# Fitting a minibinder to the P-Rex1 PH domain

How can a small protein cover hydrophobic side chains, satisfy an exposed strand edge and accommodate nearby arginines and lysines, all at once? This is the problem posed by a site on the PH domain of mouse phosphatidylinositol 3,4,5-trisphosphate-dependent Rac exchanger 1 (P-Rex1).

Target sequence: ELLLQGNLLKISAGNIQERAFFLFDNLLVYCKRKSRVTGSKKSTKRTKSINGSLYIFRGRINTEVMEVENVEDGTADYHSNGYTVTNGWKIHNTAKNKWFVCMAKTAEEKQKWLDALIRERE

Starting binder, 86 residues: SLLSTILAFLKKHMKDPEDADAYAAALLDAFEPGPVVSMSATDDEMVIRLKSGNTIRVGKNSADKIRPDGTVSLRLEYTGKSDDDD

The predicted pose of the binder on its target:
């Protein structure tokens, strides 16, 4: 059901941002995890009643329409917005014709993600 | 099942049913509800009371896991906006 989860850097639309990724049987989901240490407590009237974690749903891709491509360390191209990629791969959401780059913290984490994503794509 | 009940509610309100599937999956994974004691629903929200004493409230734009003292331990927001949107 849930096959793999982790925090990855995601490069898309000119931005590098951390996202929490969740890989399920046929579905990849990514969320933003918000910190409560910001000075924006007045943004909601219920902020003082939250003692925990806040996530924001940011997207999903059905693996049937997902393409995965390895990125060799040291690569920088249009999809990475010119940033040099380490421990990374590309994901193509063919339903929306959108690409993004993911980067893991270690080569071992990258290999776990590539293996899982390719298996679910196949 | 709890998943199917949550999906029925979400699909009444979300334009994209695949978003509803994904949101519900992420919600249940993150909230780890455990055994359910009771459920109720209105047009605007579901309330799910858990054996642990926690409550899950699912609304149109967010879901909360609520401790017995009324404080929120987890919130998963749905704004309808995706990283993949223009």
């Amino acid at each position: 059901e849930l096959l793999l989860q982790g925090n990855l850097l995601k490069i898309s639309a000119g931005n590098i941002q951390e996202r929490a990724f969740f890989l399920f049987d046929n579905l990849l989901v990514y969320c933003k995890r918000k910190s409560r240490v910001t000075g924006s407590k007045k943004s909601t009237k219920r902020t003082k009643s939250i003692n925990g974690s806040l996530y924001i749903f940011r997207g999903r891709i059905n693996t049937e329409v997902m393409e995965v491509e390895n990125v060799e360390d040291g690569t920088a191209d249009y999809h990475s917005n010119g940033y040099t990629v380490t421990n990374g791969w590309k994901i193509h959401n063919t339903a929306k014709n959108k690409w993004f780059v993911c980067m893991a913290k270690t080569a071992e984490e990258k290999q776990k993600w590539l293996d899982a994503l390719i298996r679910e794509r196949e | 099942s709890l998943l199917s009940t949550i999906l029925a509610f979400l699909k009444k309100h979300m334009k994209d049913p695949e978003d509803a599937d994904a949101y519900a999956a992420a919600l249940l994974d993150a909230f780890e509800p455990g055994p359910v004691v009771s459920m109720s629903a209105t047009d605007d929200e579901m309330v799910i009371r858990l054996k642990s004493g926690n409550t899950i409230r699912v609304g149109k734009n967010s879901a909360d896991k609520i401790r017995p003292d009324g404080t929120v331990s987890l919130r998963l927001e749905y704004t309808g906006k995706s990283d993949d949107d223009d």

Every structure and every change in binding described here comes from computation, not measurement. Each mutant is compared with the baseline, the best design so far, and its swap is kept only if it ranks better.

## 1. p.Asp84Phe

Problem: What happens when Asp84, in the binder's tail, becomes aromatic?

Solution: The mutant ranks far worse. Aspartate only grazes target Lys96 and Lys98, and phenylalanine merely brushes target Arg58, while binder Ala25 loses its packing against target Phe24. An exposed ring on a basic surface may be a poor trade, though such faint contacts hardly explain the large drop.

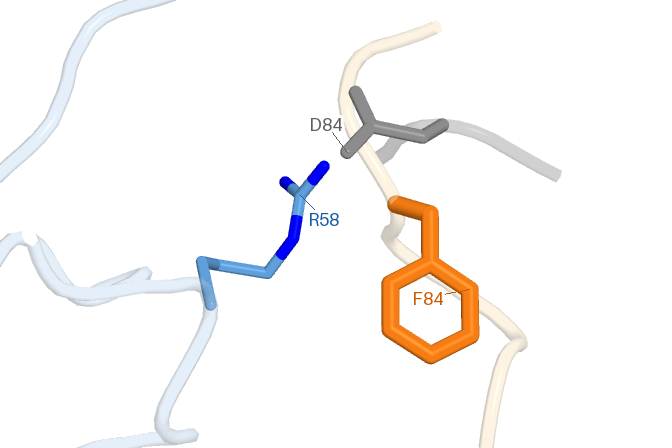
p.Asp84Phe near target Arg58, with the old binder laid onto the new pose, the old side chain gray, the new one orange and target residues blue. In every panel, a dashed line is a polar contact in that particular model; the description keeps to bonds found in a majority of the models.

## 2. p.Val72Arg

Problem: Binder Val72 lies in strand 5, which pairs with the target's strand edge. How does arginine fare here?

Solution: The modelled interface deteriorates. Packing against target Ile50 and backbone hydrogen bonds with Ser49 and Asn51 give way to a backbone bond with Gly52. The new charge sits near target Arg36, suggesting repulsion.

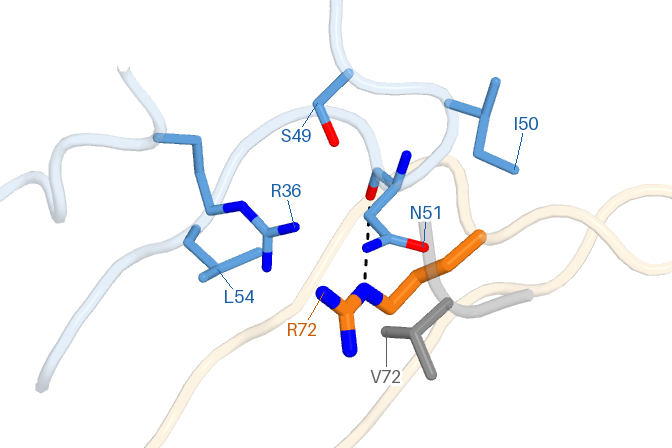
p.Val72Arg with target Arg36, Ser49, Ile50 and Asn51.

## 3. p.Arg75Asp

Problem: What does reversing a charge further along strand 5 do?

Solution: It is predicted to diminish binding. Aspartate keeps the backbone bonds to target Ser53 and Tyr55 and adds a salt bridge to Lys48. However, binder Glu77 and Ala25 lose their packing against target Leu54 and Phe24, respectively, which may outweigh the gain.

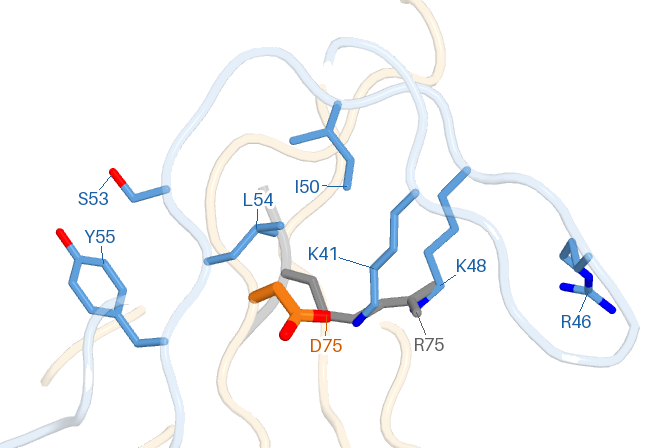
p.Arg75Asp with target Lys48, Ser53, Leu54 and Tyr55.

## 4. p.Lys81Leu

Problem: What if leucine replaces Lys81 in the binder's tail?

Solution: This mutant comes out far behind in the prediction. Both side chains only skim target Phe57 and Arg58, so the contacts leave the result unexplained.

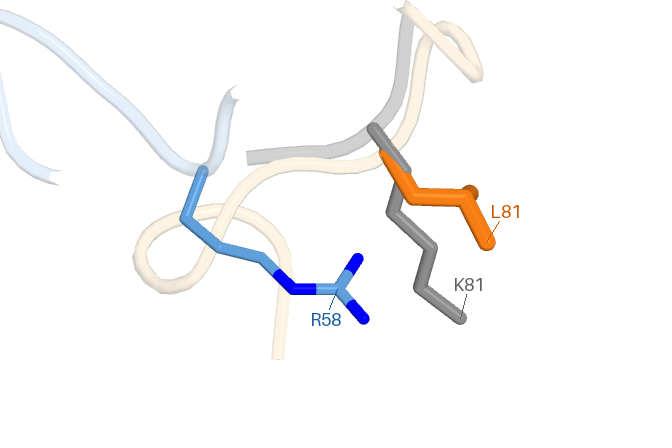
p.Lys81Leu beside target Arg58.

## 5. p.Tyr23Phe

Problem: What follows when Tyr23, in binder helix 2, loses its hydroxyl?

Solution: The design ranks worse. Tyrosine rests against target Phe57, whereas phenylalanine hardly reaches it. The looser aromatic contact is a plausible cause, despite gains elsewhere.

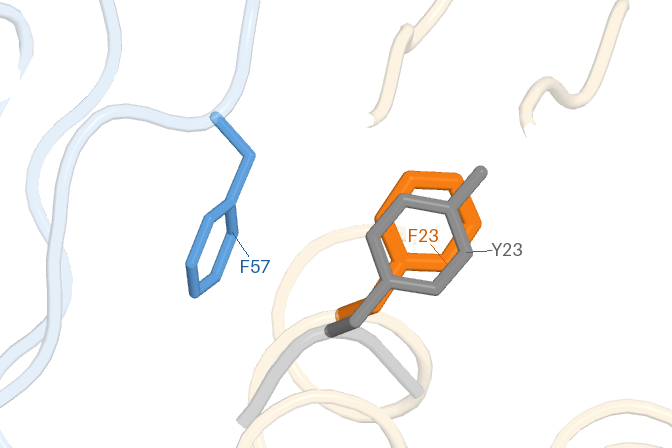
p.Tyr23Phe beside target Phe57.

## 6. p.Asp19Asn

Problem: How does a neutral amide compare with the acid at binder position 19, in helix 2?

Solution: The modelled interface improves, and this mutant becomes the baseline. A salt bridge to target Arg60 becomes a hydrogen bond, and asparagine also packs against target Phe57. The binder's acids rearrange: Asp21 replaces Asp16 and Glu18 in bridging to Arg60, and Asp83 gains a bridge to target Arg58. Thinning a crowded acidic cluster may allow better pairing.

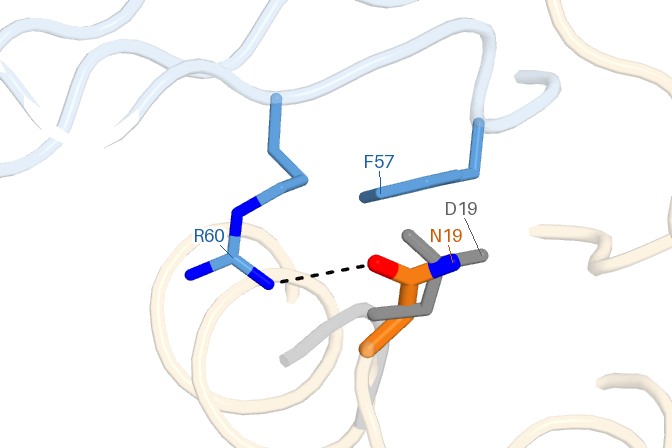
p.Asp19Asn with target Phe57 and Arg60.

## 7. p.Asp29Ala

Problem: Further along helix 2, what comes of trimming Asp29 to alanine?

Solution: The swap is predicted to boost binding greatly, and it joins Asn19 in the baseline. Both residues lie against target Leu2, Phe22 and Phe24, but alanine probably avoids the cost of stripping water from a charge in this hydrophobic patch. Binder Ala30 also gains contact with target Tyr55.

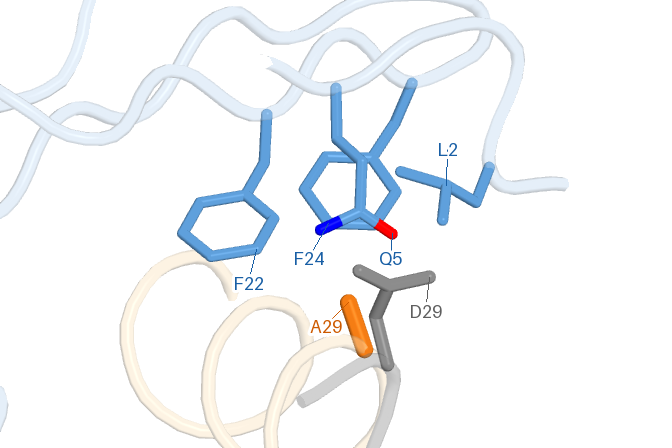
p.Asp29Ala with target Leu2, Gln5, Phe22 and Phe24.

## 8. p.Asp21Ile

Problem: What if another helix 2 acid, Asp21, turns hydrophobic?

Solution: The mutant falls behind in the prediction. The salt bridge to target Arg60 disappears, and isoleucine finds no lasting partner. Binder Asp16 and Glu18 resume bridging to Arg60, apparently without making up the loss.

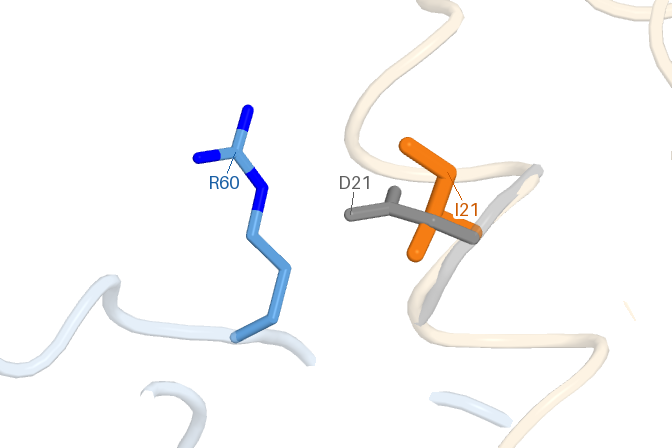
p.Asp21Ile near target Arg60.

## 9. p.Leu76Tyr

Problem: How does tyrosine serve in place of Leu76 on strand 5?

Solution: The ranking holds about level, so leucine stays. Either residue packs against target Tyr55, and a new contact between binder Ala26 and target Val29 brings no clear benefit.

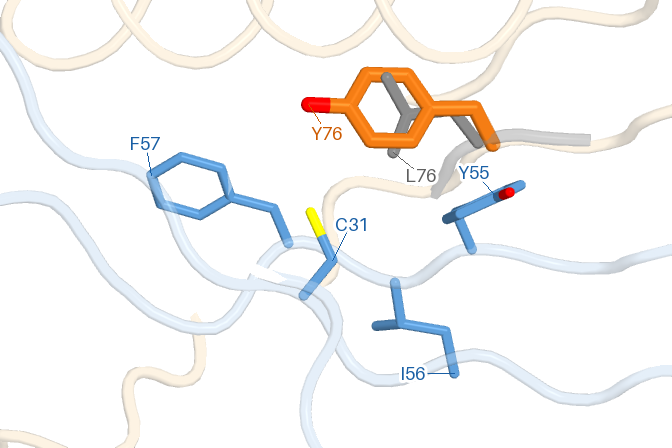
p.Leu76Tyr with target Cys31, Tyr55, Ile56 and Phe57.

## 10. p.Leu74Ala

Problem: What is the effect of shortening Leu74 on the same strand?

Solution: Predicted binding hardly changes. Leucine leans on target Ser53 while alanine scarcely meets it, suggesting that this contact contributes little.

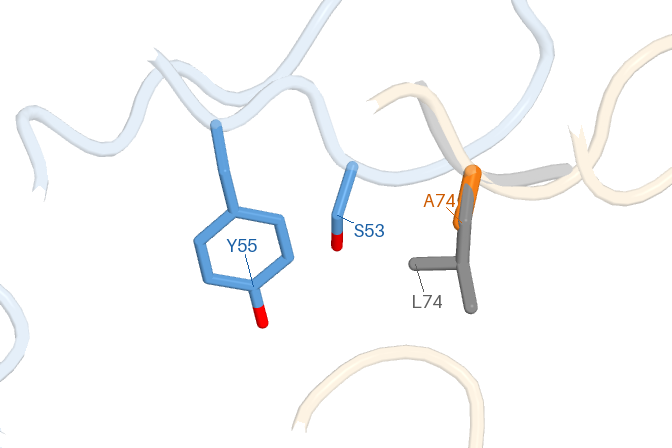
p.Leu74Ala with target Ser53 and Tyr55.

## 11. p.Glu18Asp

Problem: Does the length of the acid at position 18 in helix 2 matter?

Solution: The mutant ranks about the same. Both residues hydrogen-bond to target Arg60 through their backbone, which a shorter side chain leaves available.

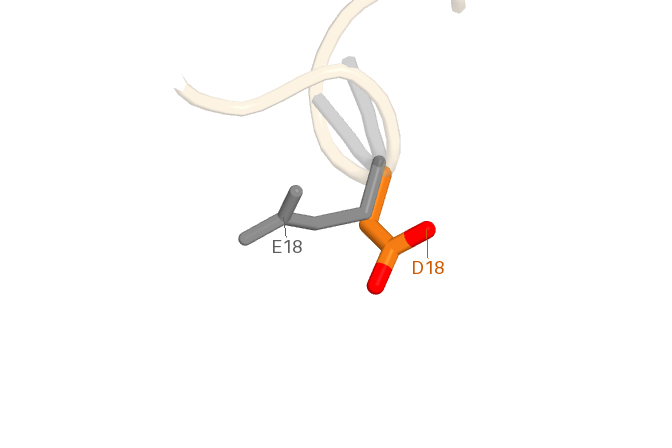
p.Glu18Asp, with no target residue near enough to be drawn.

## 12. p.Ala22Phe

Problem: What happens when Ala22 in helix 2 grows into phenylalanine?

Solution: The modelled interface deteriorates sharply. Alanine nestles against target Leu27, Phe57 and Arg60, whereas the mutant cannot be placed reliably. The ring probably lacks room.

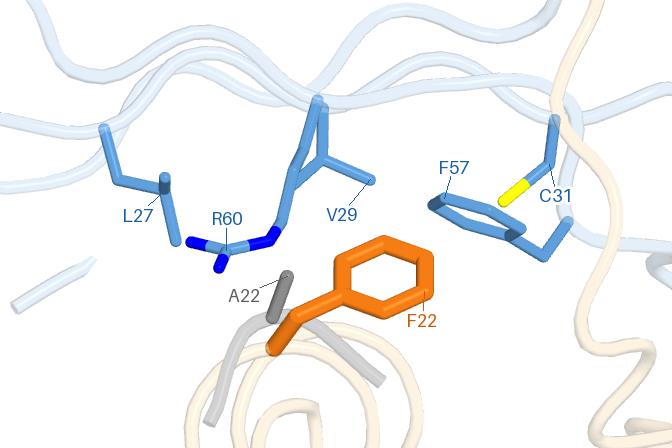
p.Ala22Phe with target Leu27, Val29, Phe57 and Arg60.

## 13. p.Ser73His

Problem: How does strand 5 respond to histidine in place of Ser73?

Solution: The prediction is essentially unchanged. Both residues pair with target Ser53 backbone to backbone, so the side chain seems secondary.

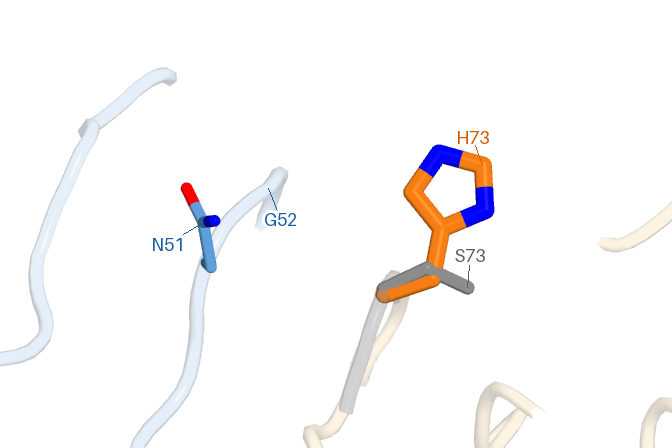
p.Ser73His near target Asn51 and Gly52.

## 14. p.Ala22Tyr

Problem: What about tyrosine, a more polar ring, at binder position 22?

Solution: It ranks far worse. Alanine's fit against target Leu27, Phe57 and Arg60 again gives way to an uncertain binding arrangement. Both rings fare alike, which points to bulk as the cause.

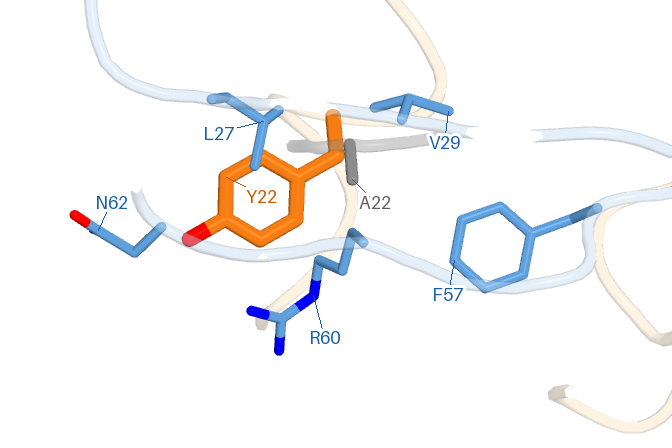
p.Ala22Tyr with target Leu27, Phe57, Arg60 and Asn62.

## 15. p.Val72Met

Problem: How does flexible, uncharged methionine do at binder position 72?

Solution: It roughly ties with the baseline. Valine's backbone bonds and packing fade to glancing contacts with target Ile50, Asn51 and Gly52. This tolerance suggests that arginine's earlier penalty owes more to charge than to lost bonds.

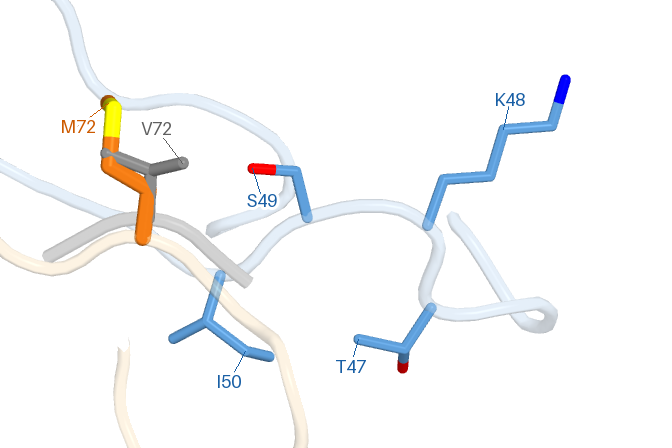
p.Val72Met with target Thr47, Lys48, Ser49 and Ile50.

## 16. p.Asn19Leu

Problem: What if binder Asn19 becomes leucine, similar in size but nonpolar?

Solution: The swap is predicted to diminish binding severely. Leucine packs against target Phe57 and Arg60 but cannot make the amide's hydrogen bond, and binder Asp21 loses its bridge to Arg60. Asparagine outranks both aspartate and leucine, so the position appears to favor a neutral, polar group.

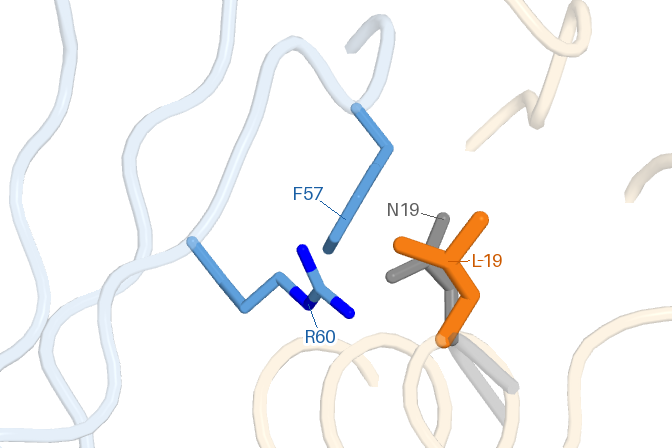
p.Asn19Leu with target Phe57 and Arg60.

## 17. p.Val72Ile

Problem: What does isoleucine, branched like valine, do at binder position 72?

Solution: The modelled interface neither improves nor deteriorates appreciably. Isoleucine preserves the backbone bonds to target Ser49 and Asn51 and the packing against Ile50. It also reaches target Lys48, to no evident advantage.

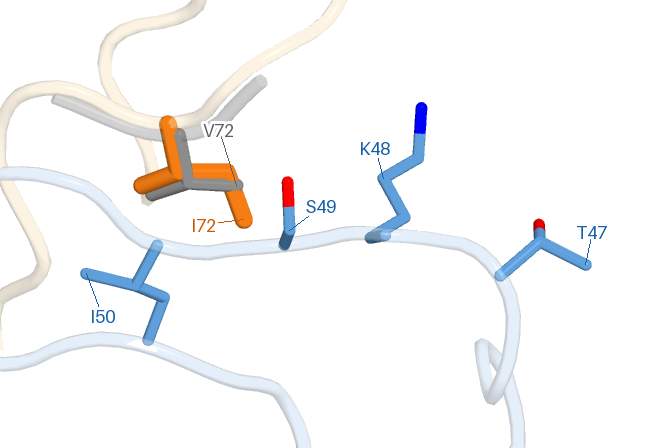
p.Val72Ile with target Thr47, Lys48, Ser49 and Ile50.

## 18. p.Ser82Asp

Problem: What does another acid do in the binder's tail?

Solution: The mutant comes out about even. Serine's hydrogen bond to the backbone of target Arg58 is traded for a salt bridge to Lys96, while binder Asp84 and Asp85 gain bridges to target Lys10 and Lys96, respectively. Competition from water may limit their value.

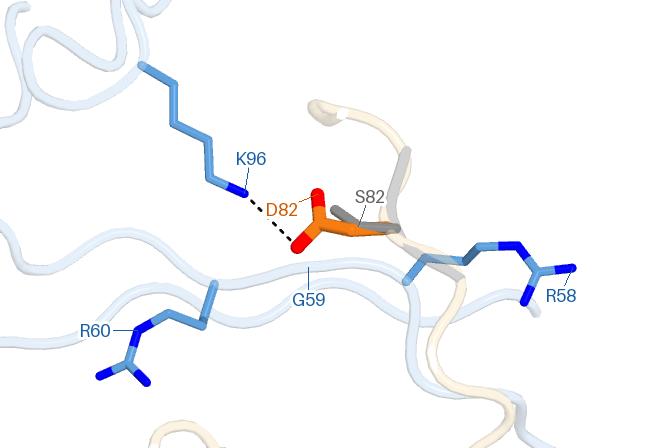
p.Ser82Asp with target Arg58, Gly59, Arg60 and Lys96.

## What this target wants

The best design overall carries p.Asp19Asn + p.Asp29Ala and ranks far better than the start, with a confidently predicted interface.

Final sequence: SLLSTILAFLKKHMKDPENADAYAAALLAAFEPGPVVSMSATDDEMVIRLKSGNTIRVGKNSADKIRPDGTVSLRLEYTGKSDDDD

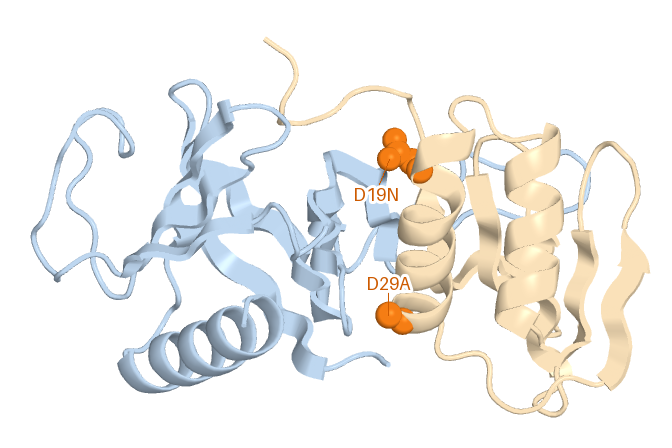
The final complex, with the target pale blue, the binder pale orange and the changed side chains, Asn19 and Ala29, as orange spheres.

The predictions favor a helix 2 that presents small, nonpolar side chains to the target's hydrophobic face: alanine over an aromatic ring at position 22, and alanine over an acid at 29. Around target Phe57 and Arg60, they favor tyrosine at binder position 23, a neutral amide at 19 and an acid at 21.

Strand 5 contributes backbone pairing and tolerates several swaps at positions 72, 73, 74 and 76, but arginine at 72 and aspartate at 75 rank worse. In the tail, binder Asp83 bridges to target Lys10, Arg19 and Arg58. The predictions favor keeping the binder's nearby Lys81 and Asp84 over hydrophobic replacements, and give no clear reward for an extra acid at 82.